Student: A phenylalanine sits in a loop at this site on a bacterial DUF2442 domain-containing protein. How does the starting nanobody meet it?

Target: MNPRIKQVIPRDDYKLLLFFTNGEKGVYDCLHLLDFGVFKELQDKNYFKLAKALHGTVVWPHEQDICPDTLYLDSVKENA

Starting nanobody: QVQLQESGGGLVQAGGSLRLSCAASGNISSINMMGWYRQAPGKERELVASIYSSGSLRYADSVKGRFTISRDNAKNTVYLQMNSLKPEDTAVYYCAAHILSRSYYGGYLRRITRYWGQGTQVTVSS

A model of the two together, with the target as the first chain:
């Protein structure tokens, strides 16, 4: 239904540049996630930058991920 | 999934009060946080107040002392009492809920999903 994540580029300001399977791209702001449970680990910028696109979503090494619908619906879109 | 229904918005004179309500339905036992965000024309959506399942509260500096978030667990409803309203509080107010759940790899409480309400307009006239 919603496009899935094809590629992610983590940025220094806790934002993710997202490339979607439908050719759209957008920016997702992770700042408000950093207070929640296992997502507190993302406050470490060396860990945050380890985000990768996997199985249509964004995943970190300790298995944190973000619902792909949340990534699409909450990202600020840019035309390619 | 989770559905959020907001109510209580409207037009009010500066110095007045409003109370916003957000009723949650669906898979509500998995909600970790509920909160209020607002978006004024031409501005980014910003956090106003949040309440966590632990009972912890957070407020934006701009509303601290004037706004109070509270929860009625029996009704699964979160309230935002807005006192001493100013014209700069004019915005669409959105209810949000954050869910922690099982990740793609099955890890407990390692996936985050955010749900939004439809928004309710608050307009503060001078």

Tutor: Every structure and outcome here is a prediction, with no measurement behind it. Numbering sequentially along each chain, that residue is target Phe36, touched by binder Tyr52 in CDR2 and Ile112 in CDR3. The CDR3 backbone also pairs with that of target Asp65 and Cys67.

Student: Binder Leu100, in CDR3, rests on target Phe39. Does Leu100Ile make the association less stable?

Tutor: Yes, it is predicted to be less stable, so the start remains the running best. Isoleucine touches target Phe36 as well as Phe39, so the contacts don't explain the loss.

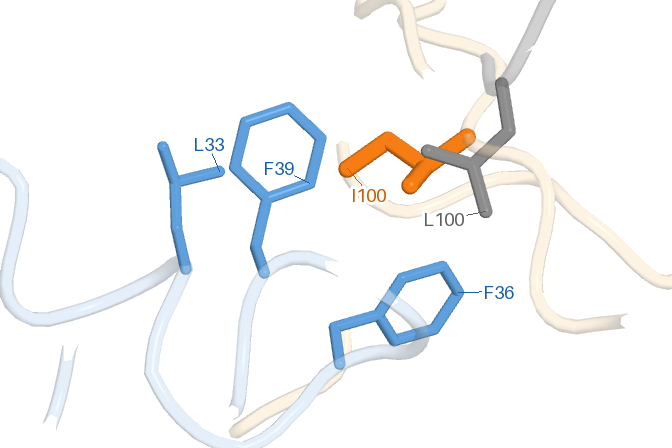
Leu100Ile, with the old side chain gray, the new one orange, and target Leu33, Phe36 and Phe39 blue. Only one of the repeated predictions is pictured each time, with dashes for its possible hydrogen bonds; the description keeps to bonds found in a majority of the models.

Student: Tyr105, also in CDR3, lies against target Leu54 and Glu63. Would you expect Leu100Arg/Tyr105Phe to destabilise the complex?

Tutor: Yes, it is likely destabilised greatly. This mutant has no reliable pose. A charge beside target Phe39 may be costly, but the two changes can't be separated.

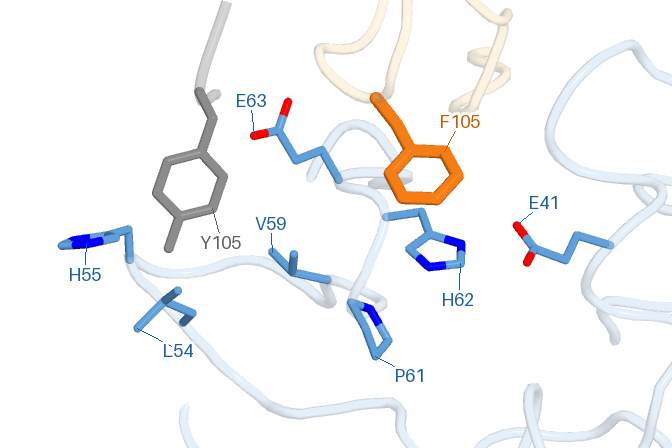
Tyr105Phe overlaid on the earlier pose, near target Leu54, His55 and Glu63.

Student: In CDR3, His98 grazes target His32, while Arg111 touches target Cys67 and forms a salt bridge with Asp65. What happens to binding with His98Ala/Arg111Glu?

Tutor: It probably deteriorates sharply, and no dependable arrangement emerges. Charge reversal beside target Asp65 is a plausible cause, though this pair doesn't isolate it.

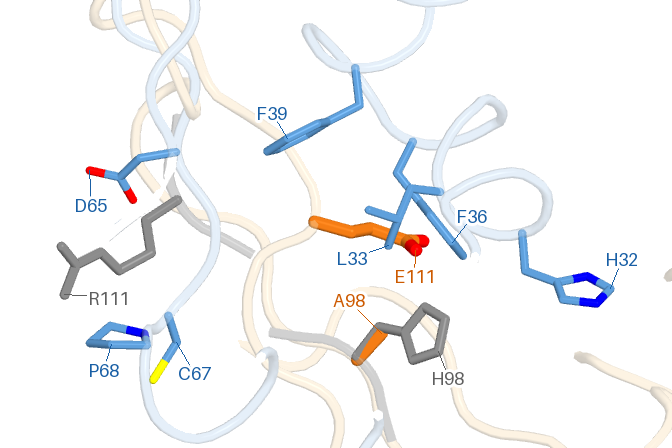
His98Ala/Arg111Glu overlaid on the earlier pose, near target His32, Asp65 and Cys67.

Student: CDR3's Ser103 brushes target Glu63 and Asp65. Does Leu100Tyr/Ser103Arg/Tyr105Arg, which also replaces residues touching target Phe39 and Leu54, weaken the association?

Tutor: Yes, the predicted association is far weaker. The mutant's placement is too uncertain to blame any single change.

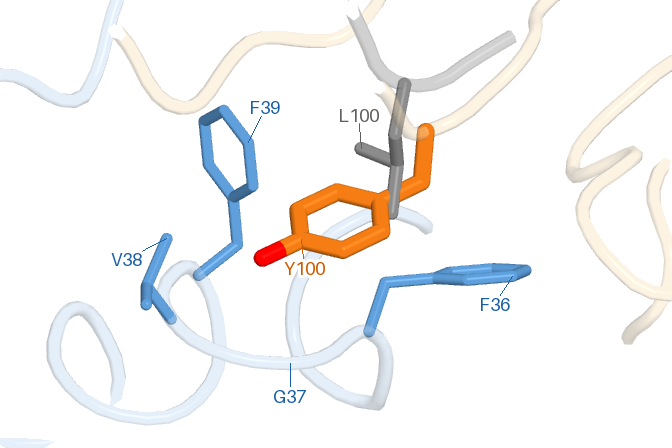
Leu100Tyr beside target Phe36, Val38 and Phe39.

Student: Ser56, in CDR2, has no lasting target contact. Would you expect Ser56Arg to destabilise the complex?

Tutor: No, stability likely stays about the same, and the change isn't kept. Arginine forms a salt bridge with target Asp35, perhaps adding little because binder Arg58 already pairs with it.

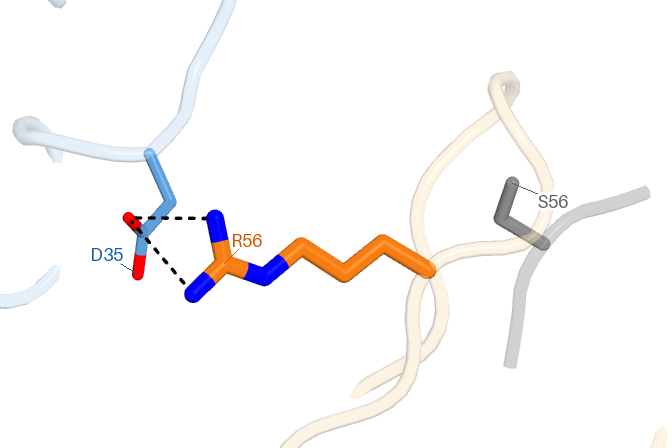
Ser56Arg beside target Asp35.

Student: CDR3's Arg110 touches target Val38 and Glu63 and hydrogen-bonds to the backbones of His62 and Asp65. How does binding fare with Arg110Asn?

Tutor: It probably deteriorates. Asparagine keeps those contacts, though binder Leu100 leaves target Phe39. Losing a positive charge near acidic target residues may matter.

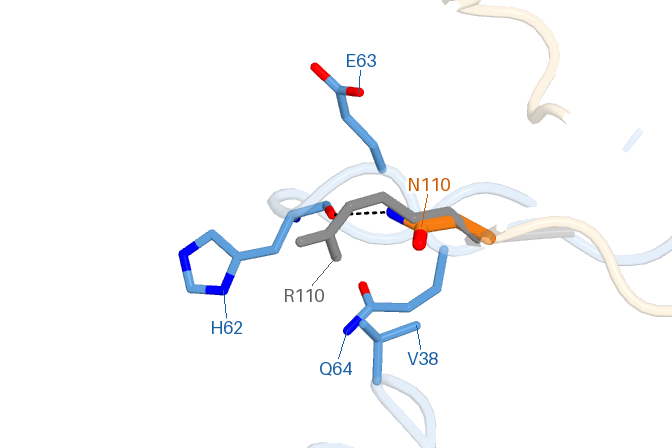
Arg110Asn among target Val38, His62 and Glu63.

Student: Does Arg111Glu alone, replacing the salt-bridge partner of target Asp65, make the association less stable?

Tutor: Yes, far less stable in the prediction, with no trustworthy pose. This change suffices without His98Ala, presumably because attraction to Asp65 becomes repulsion.

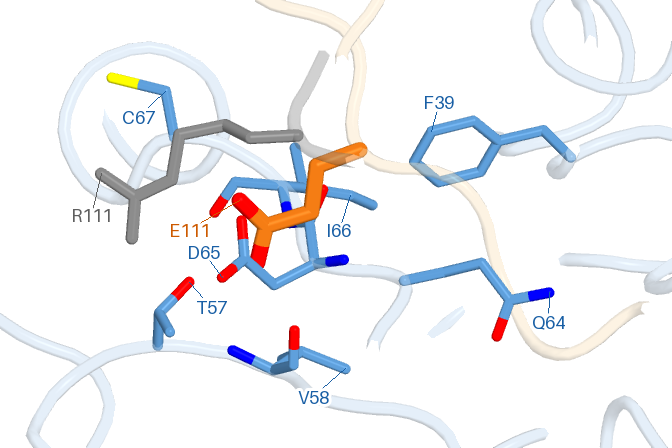
Arg111Glu overlaid on the earlier pose, near target Asp65 and Cys67.

Student: Binder Ile112 nestles among target Leu33, Phe36, Phe39 and Ile66, and binder His98 skims target His32. Would you expect His98Ala/Ile112Phe to destabilise the complex?

Tutor: No, it is likely stabilised greatly, and this becomes the running best. Phe112 gives up target Ile66 but adds His32 and Thr70, keeping the other contacts and the backbone bonds. Binder Ala98 touches target Phe36. The ring may fill this hydrophobic hollow better while alanine makes room, but neither change is tested alone.

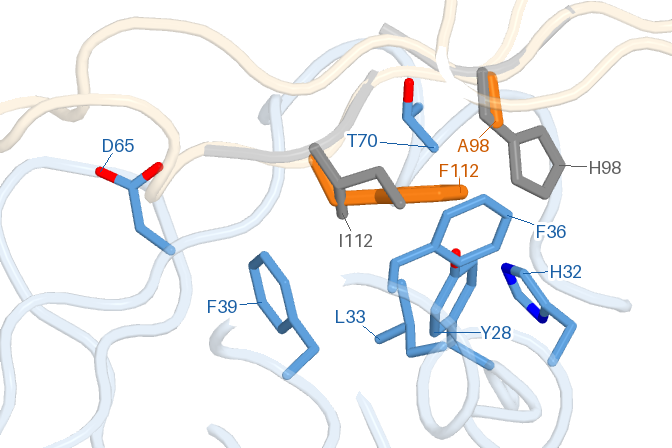
His98Ala/Ile112Phe among target His32, Leu33, Phe36, Phe39 and Thr70.

Student: Binder Leu100 now touches target Phe36 and Phe39. What happens to binding with Leu100Ile in this setting?

Tutor: It probably improves, and the change joins the running best. Isoleucine adds target Val38, although binder Tyr104 and Tyr105 lose their packing against target His55 and Leu54, respectively. Since the same change is unfavorable in the starting design, its branched shape may fit only alongside the altered 98 and 112.

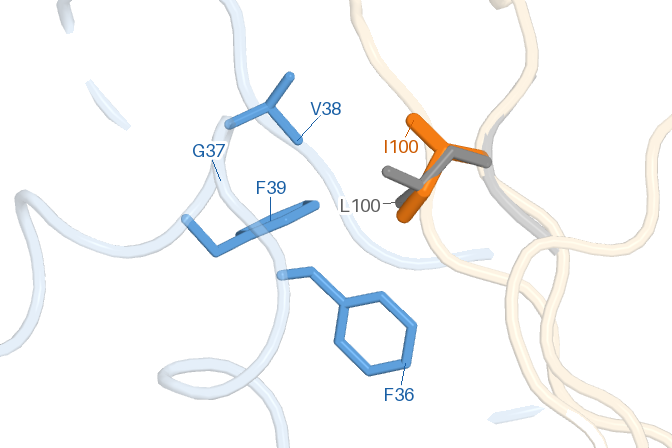
Leu100Ile beside target Phe36, Val38 and Phe39.

Student: CDR2's Arg58 pairs with target Asp35, and CDR3's Leu109 leans on target Glu63 and Asp65. Does Arg58Gln/Leu109His loosen the association?

Tutor: Yes, it is predicted to, so the pair is dropped. Glutamine scarcely reaches Asp35, and histidine retains only Glu63. The missing salt bridge is a plausible but unproven cause.

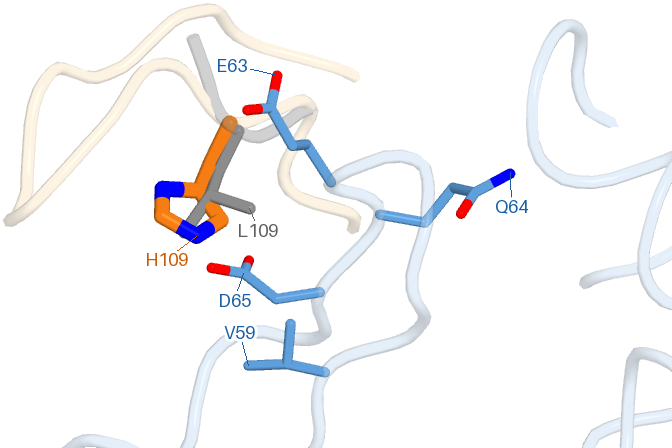
Leu109His near target Val59, Glu63 and Asp65.

Student: CDR1's Asn32 touches target Phe36, binder Ser103 grazes target Asp65, and binder Leu109 sits as before. Would you expect Asn32Asp/Ser103Ala/Leu109His to destabilise the complex?

Tutor: No, it is likely stabilised, and all three enter the running best. Asp32 and Ala103 keep their predecessors' contacts, and His109 touches only target Glu63. Binder Tyr105 now lies against target Asp65 and hydrogen-bonds to it, which may explain the gain, though no single change earns the credit.

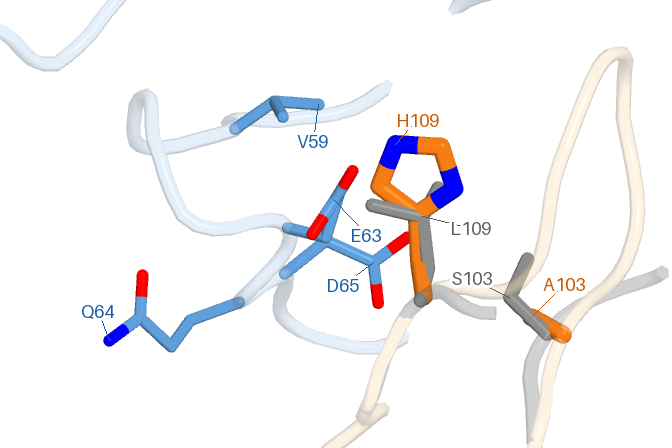
Ser103Ala/Leu109His near target Val59, Glu63 and Asp65.

Student: Binder Ala103 brushes target Asp65, and binder Tyr105 meets target His55, Val59 and Asp65. CDR3's Arg114 touches target His32, bonds to Thr70 and pairs with Asp74. What does Ala103Pro/Tyr105Met/Arg114Gly do to binding?

Tutor: Binding probably deteriorates severely. Proline and methionine make no stable contact, and glycine keeps only the backbone bond with Thr70. Binder His109 gains packing and a hydrogen bond with target Asp65, apparently too little to offset those losses.

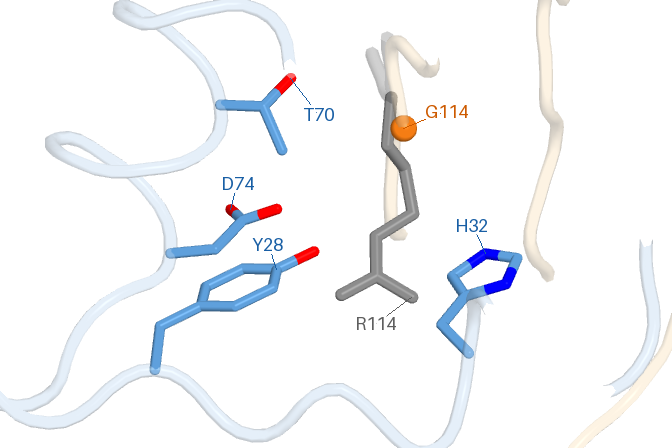
Arg114Gly near target His32, Thr70 and Asp74.

Student: Binder Phe112 sits among target His32, Leu33, Phe36, Phe39 and Thr70. Does Phe112Thr make the association less stable?

Tutor: Yes, the computed association is much less stable, and the mutant can't be placed reliably. Threonine is probably too small and polar for that hollow.

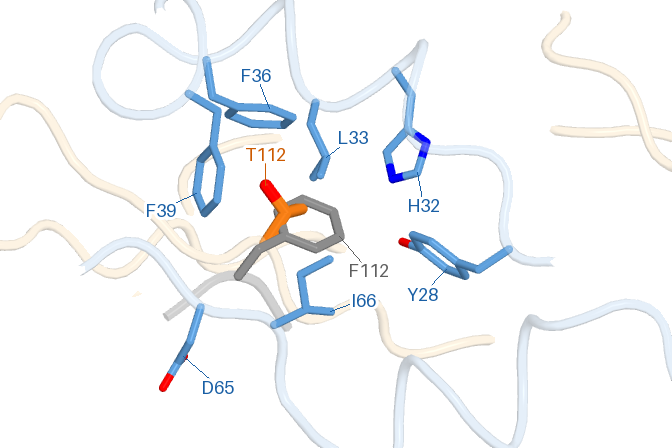
Phe112Thr overlaid on the earlier pose, among target Leu33, Phe36 and Phe39.

Student: Binder Tyr52 lies on target Asp35 and Phe36, hydrogen-bonding to the former, while binder Ile100 covers target Phe36, Val38 and Phe39. Would you expect Tyr52Trp/Ile100Leu to destabilise the complex?

Tutor: Yes, likely by a wide margin. Tryptophan keeps the packing but loses the hydrogen bond, and leucine leaves Phe36. Either loss could contribute.

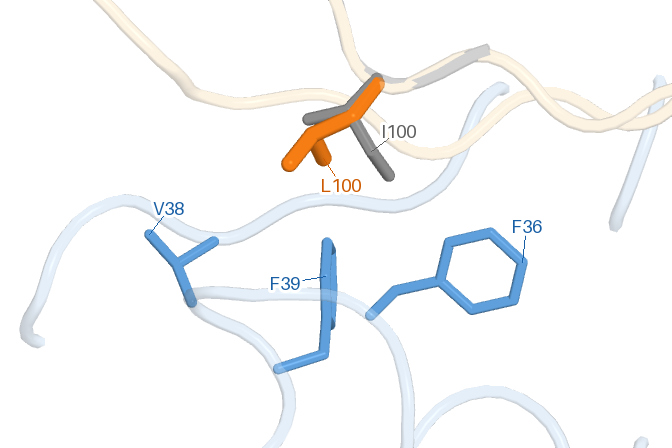
Ile100Leu beside target Phe36, Val38 and Phe39.

Student: Binder Asp32 touches target Phe36, binder His109 touches target Glu63, and Phe112 occupies the hollow. What happens to binding with Asp32Asn/His109Leu/Phe112Ile?

Tutor: It probably falls steeply. Asparagine keeps Phe36, leucine adds target Val59 and Asp65, and binder Arg114 gains a hydrogen bond to target His32. But isoleucine trades target His32 and Thr70 for Ile66, and binder Tyr105 loses target Asp65. Those losses may outweigh the gains.

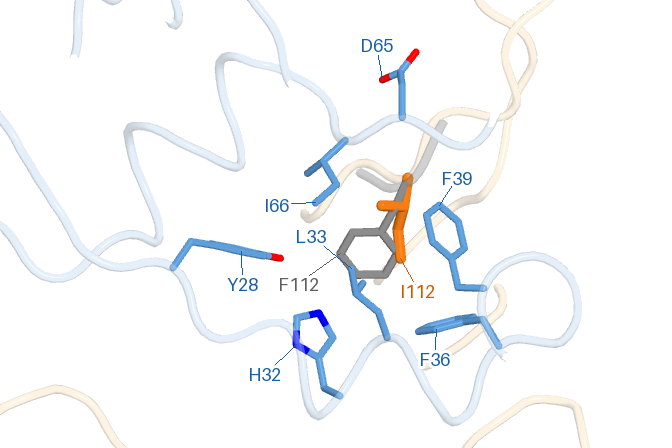
Phe112Ile among target His32, Leu33, Phe36, Phe39 and Ile66.

Student: Binder Arg58 lies against target Asp35 in a salt bridge. Does Arg58Lys weaken the association?

Tutor: No, predicted stability is about the same, and arginine stays. Lysine loses the packing but preserves the bridge, suggesting that charge matters more than shape here.

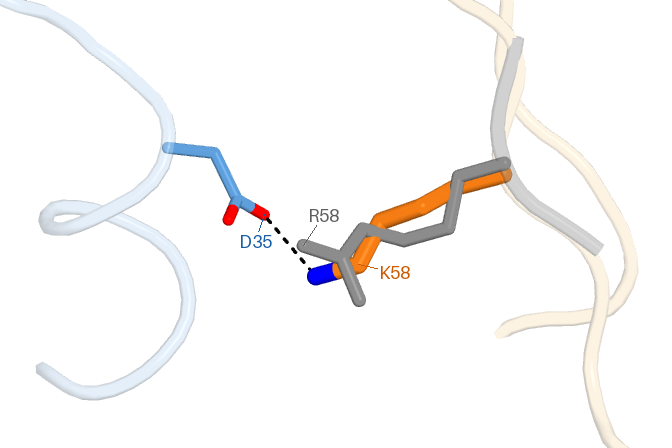
Arg58Lys beside target Asp35.

Student: With binder Ala103 skimming target Asp65 and Phe112 in the hollow, would you expect Ala103Phe/Phe112Leu to destabilise the complex?

Tutor: Yes, it is likely destabilised greatly. Phe103 finds no steady partner, and Leu112 loses target His32 and Thr70 while keeping its backbone bonds. Leucine may underfill the hollow, although the bulk at 103 could also cost something.

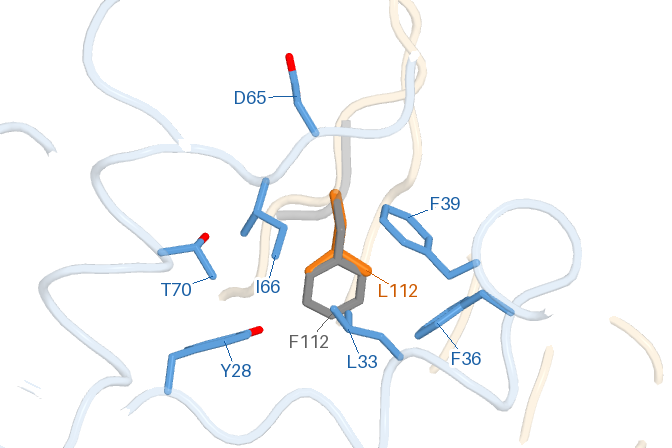
Phe112Leu among target Leu33, Phe36, Phe39 and Thr70.

Student: Which design is best overall?

Tutor: The one carrying Asn32Asp/His98Ala/Leu100Ile/Ser103Ala/Leu109His/Ile112Phe, predicted to bind far better than the start: QVQLQESGGGLVQAGGSLRLSCAASGNISSIDMMGWYRQAPGKERELVASIYSSGSLRYADSVKGRFTISRDNAKNTVYLQMNSLKPEDTAVYYCAAAIISRAYYGGYHRRFTRYWGQGTQVTVSS

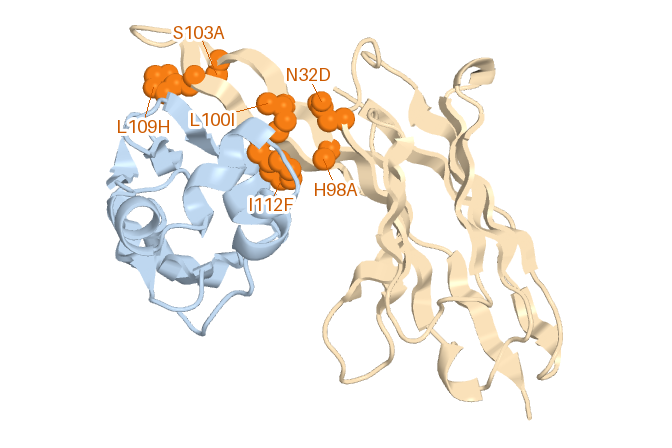
The final complex, with the target pale blue, the binder pale orange and the changed side chains as orange spheres.

Student: What does this target want from a binder?

Tutor: The predictions favor a snug hydrophobic fit around target Leu33, Phe36, Val38 and Phe39. On the binder, that means phenylalanine at 112 together with alanine at 98 and, once those are present, isoleucine at 100. The CDR3 backbone stays paired with target Asp65 and Cys67.

Around that core, they favor positive charges facing the target's aspartates: arginine or lysine at 58 for Asp35, Arg111 for Asp65 and, less certainly, Arg114 for Asp74. Arginine is also preferred to asparagine at 110. Binder Tyr52 and Tyr105 offer packing and hydrogen bonds, though the evidence for them, as for Asp32, Ala103 and His109, comes from combined changes.

They argue most clearly against glutamate at 111 and threonine at 112, and a second arginine near target Asp35 seems to add little.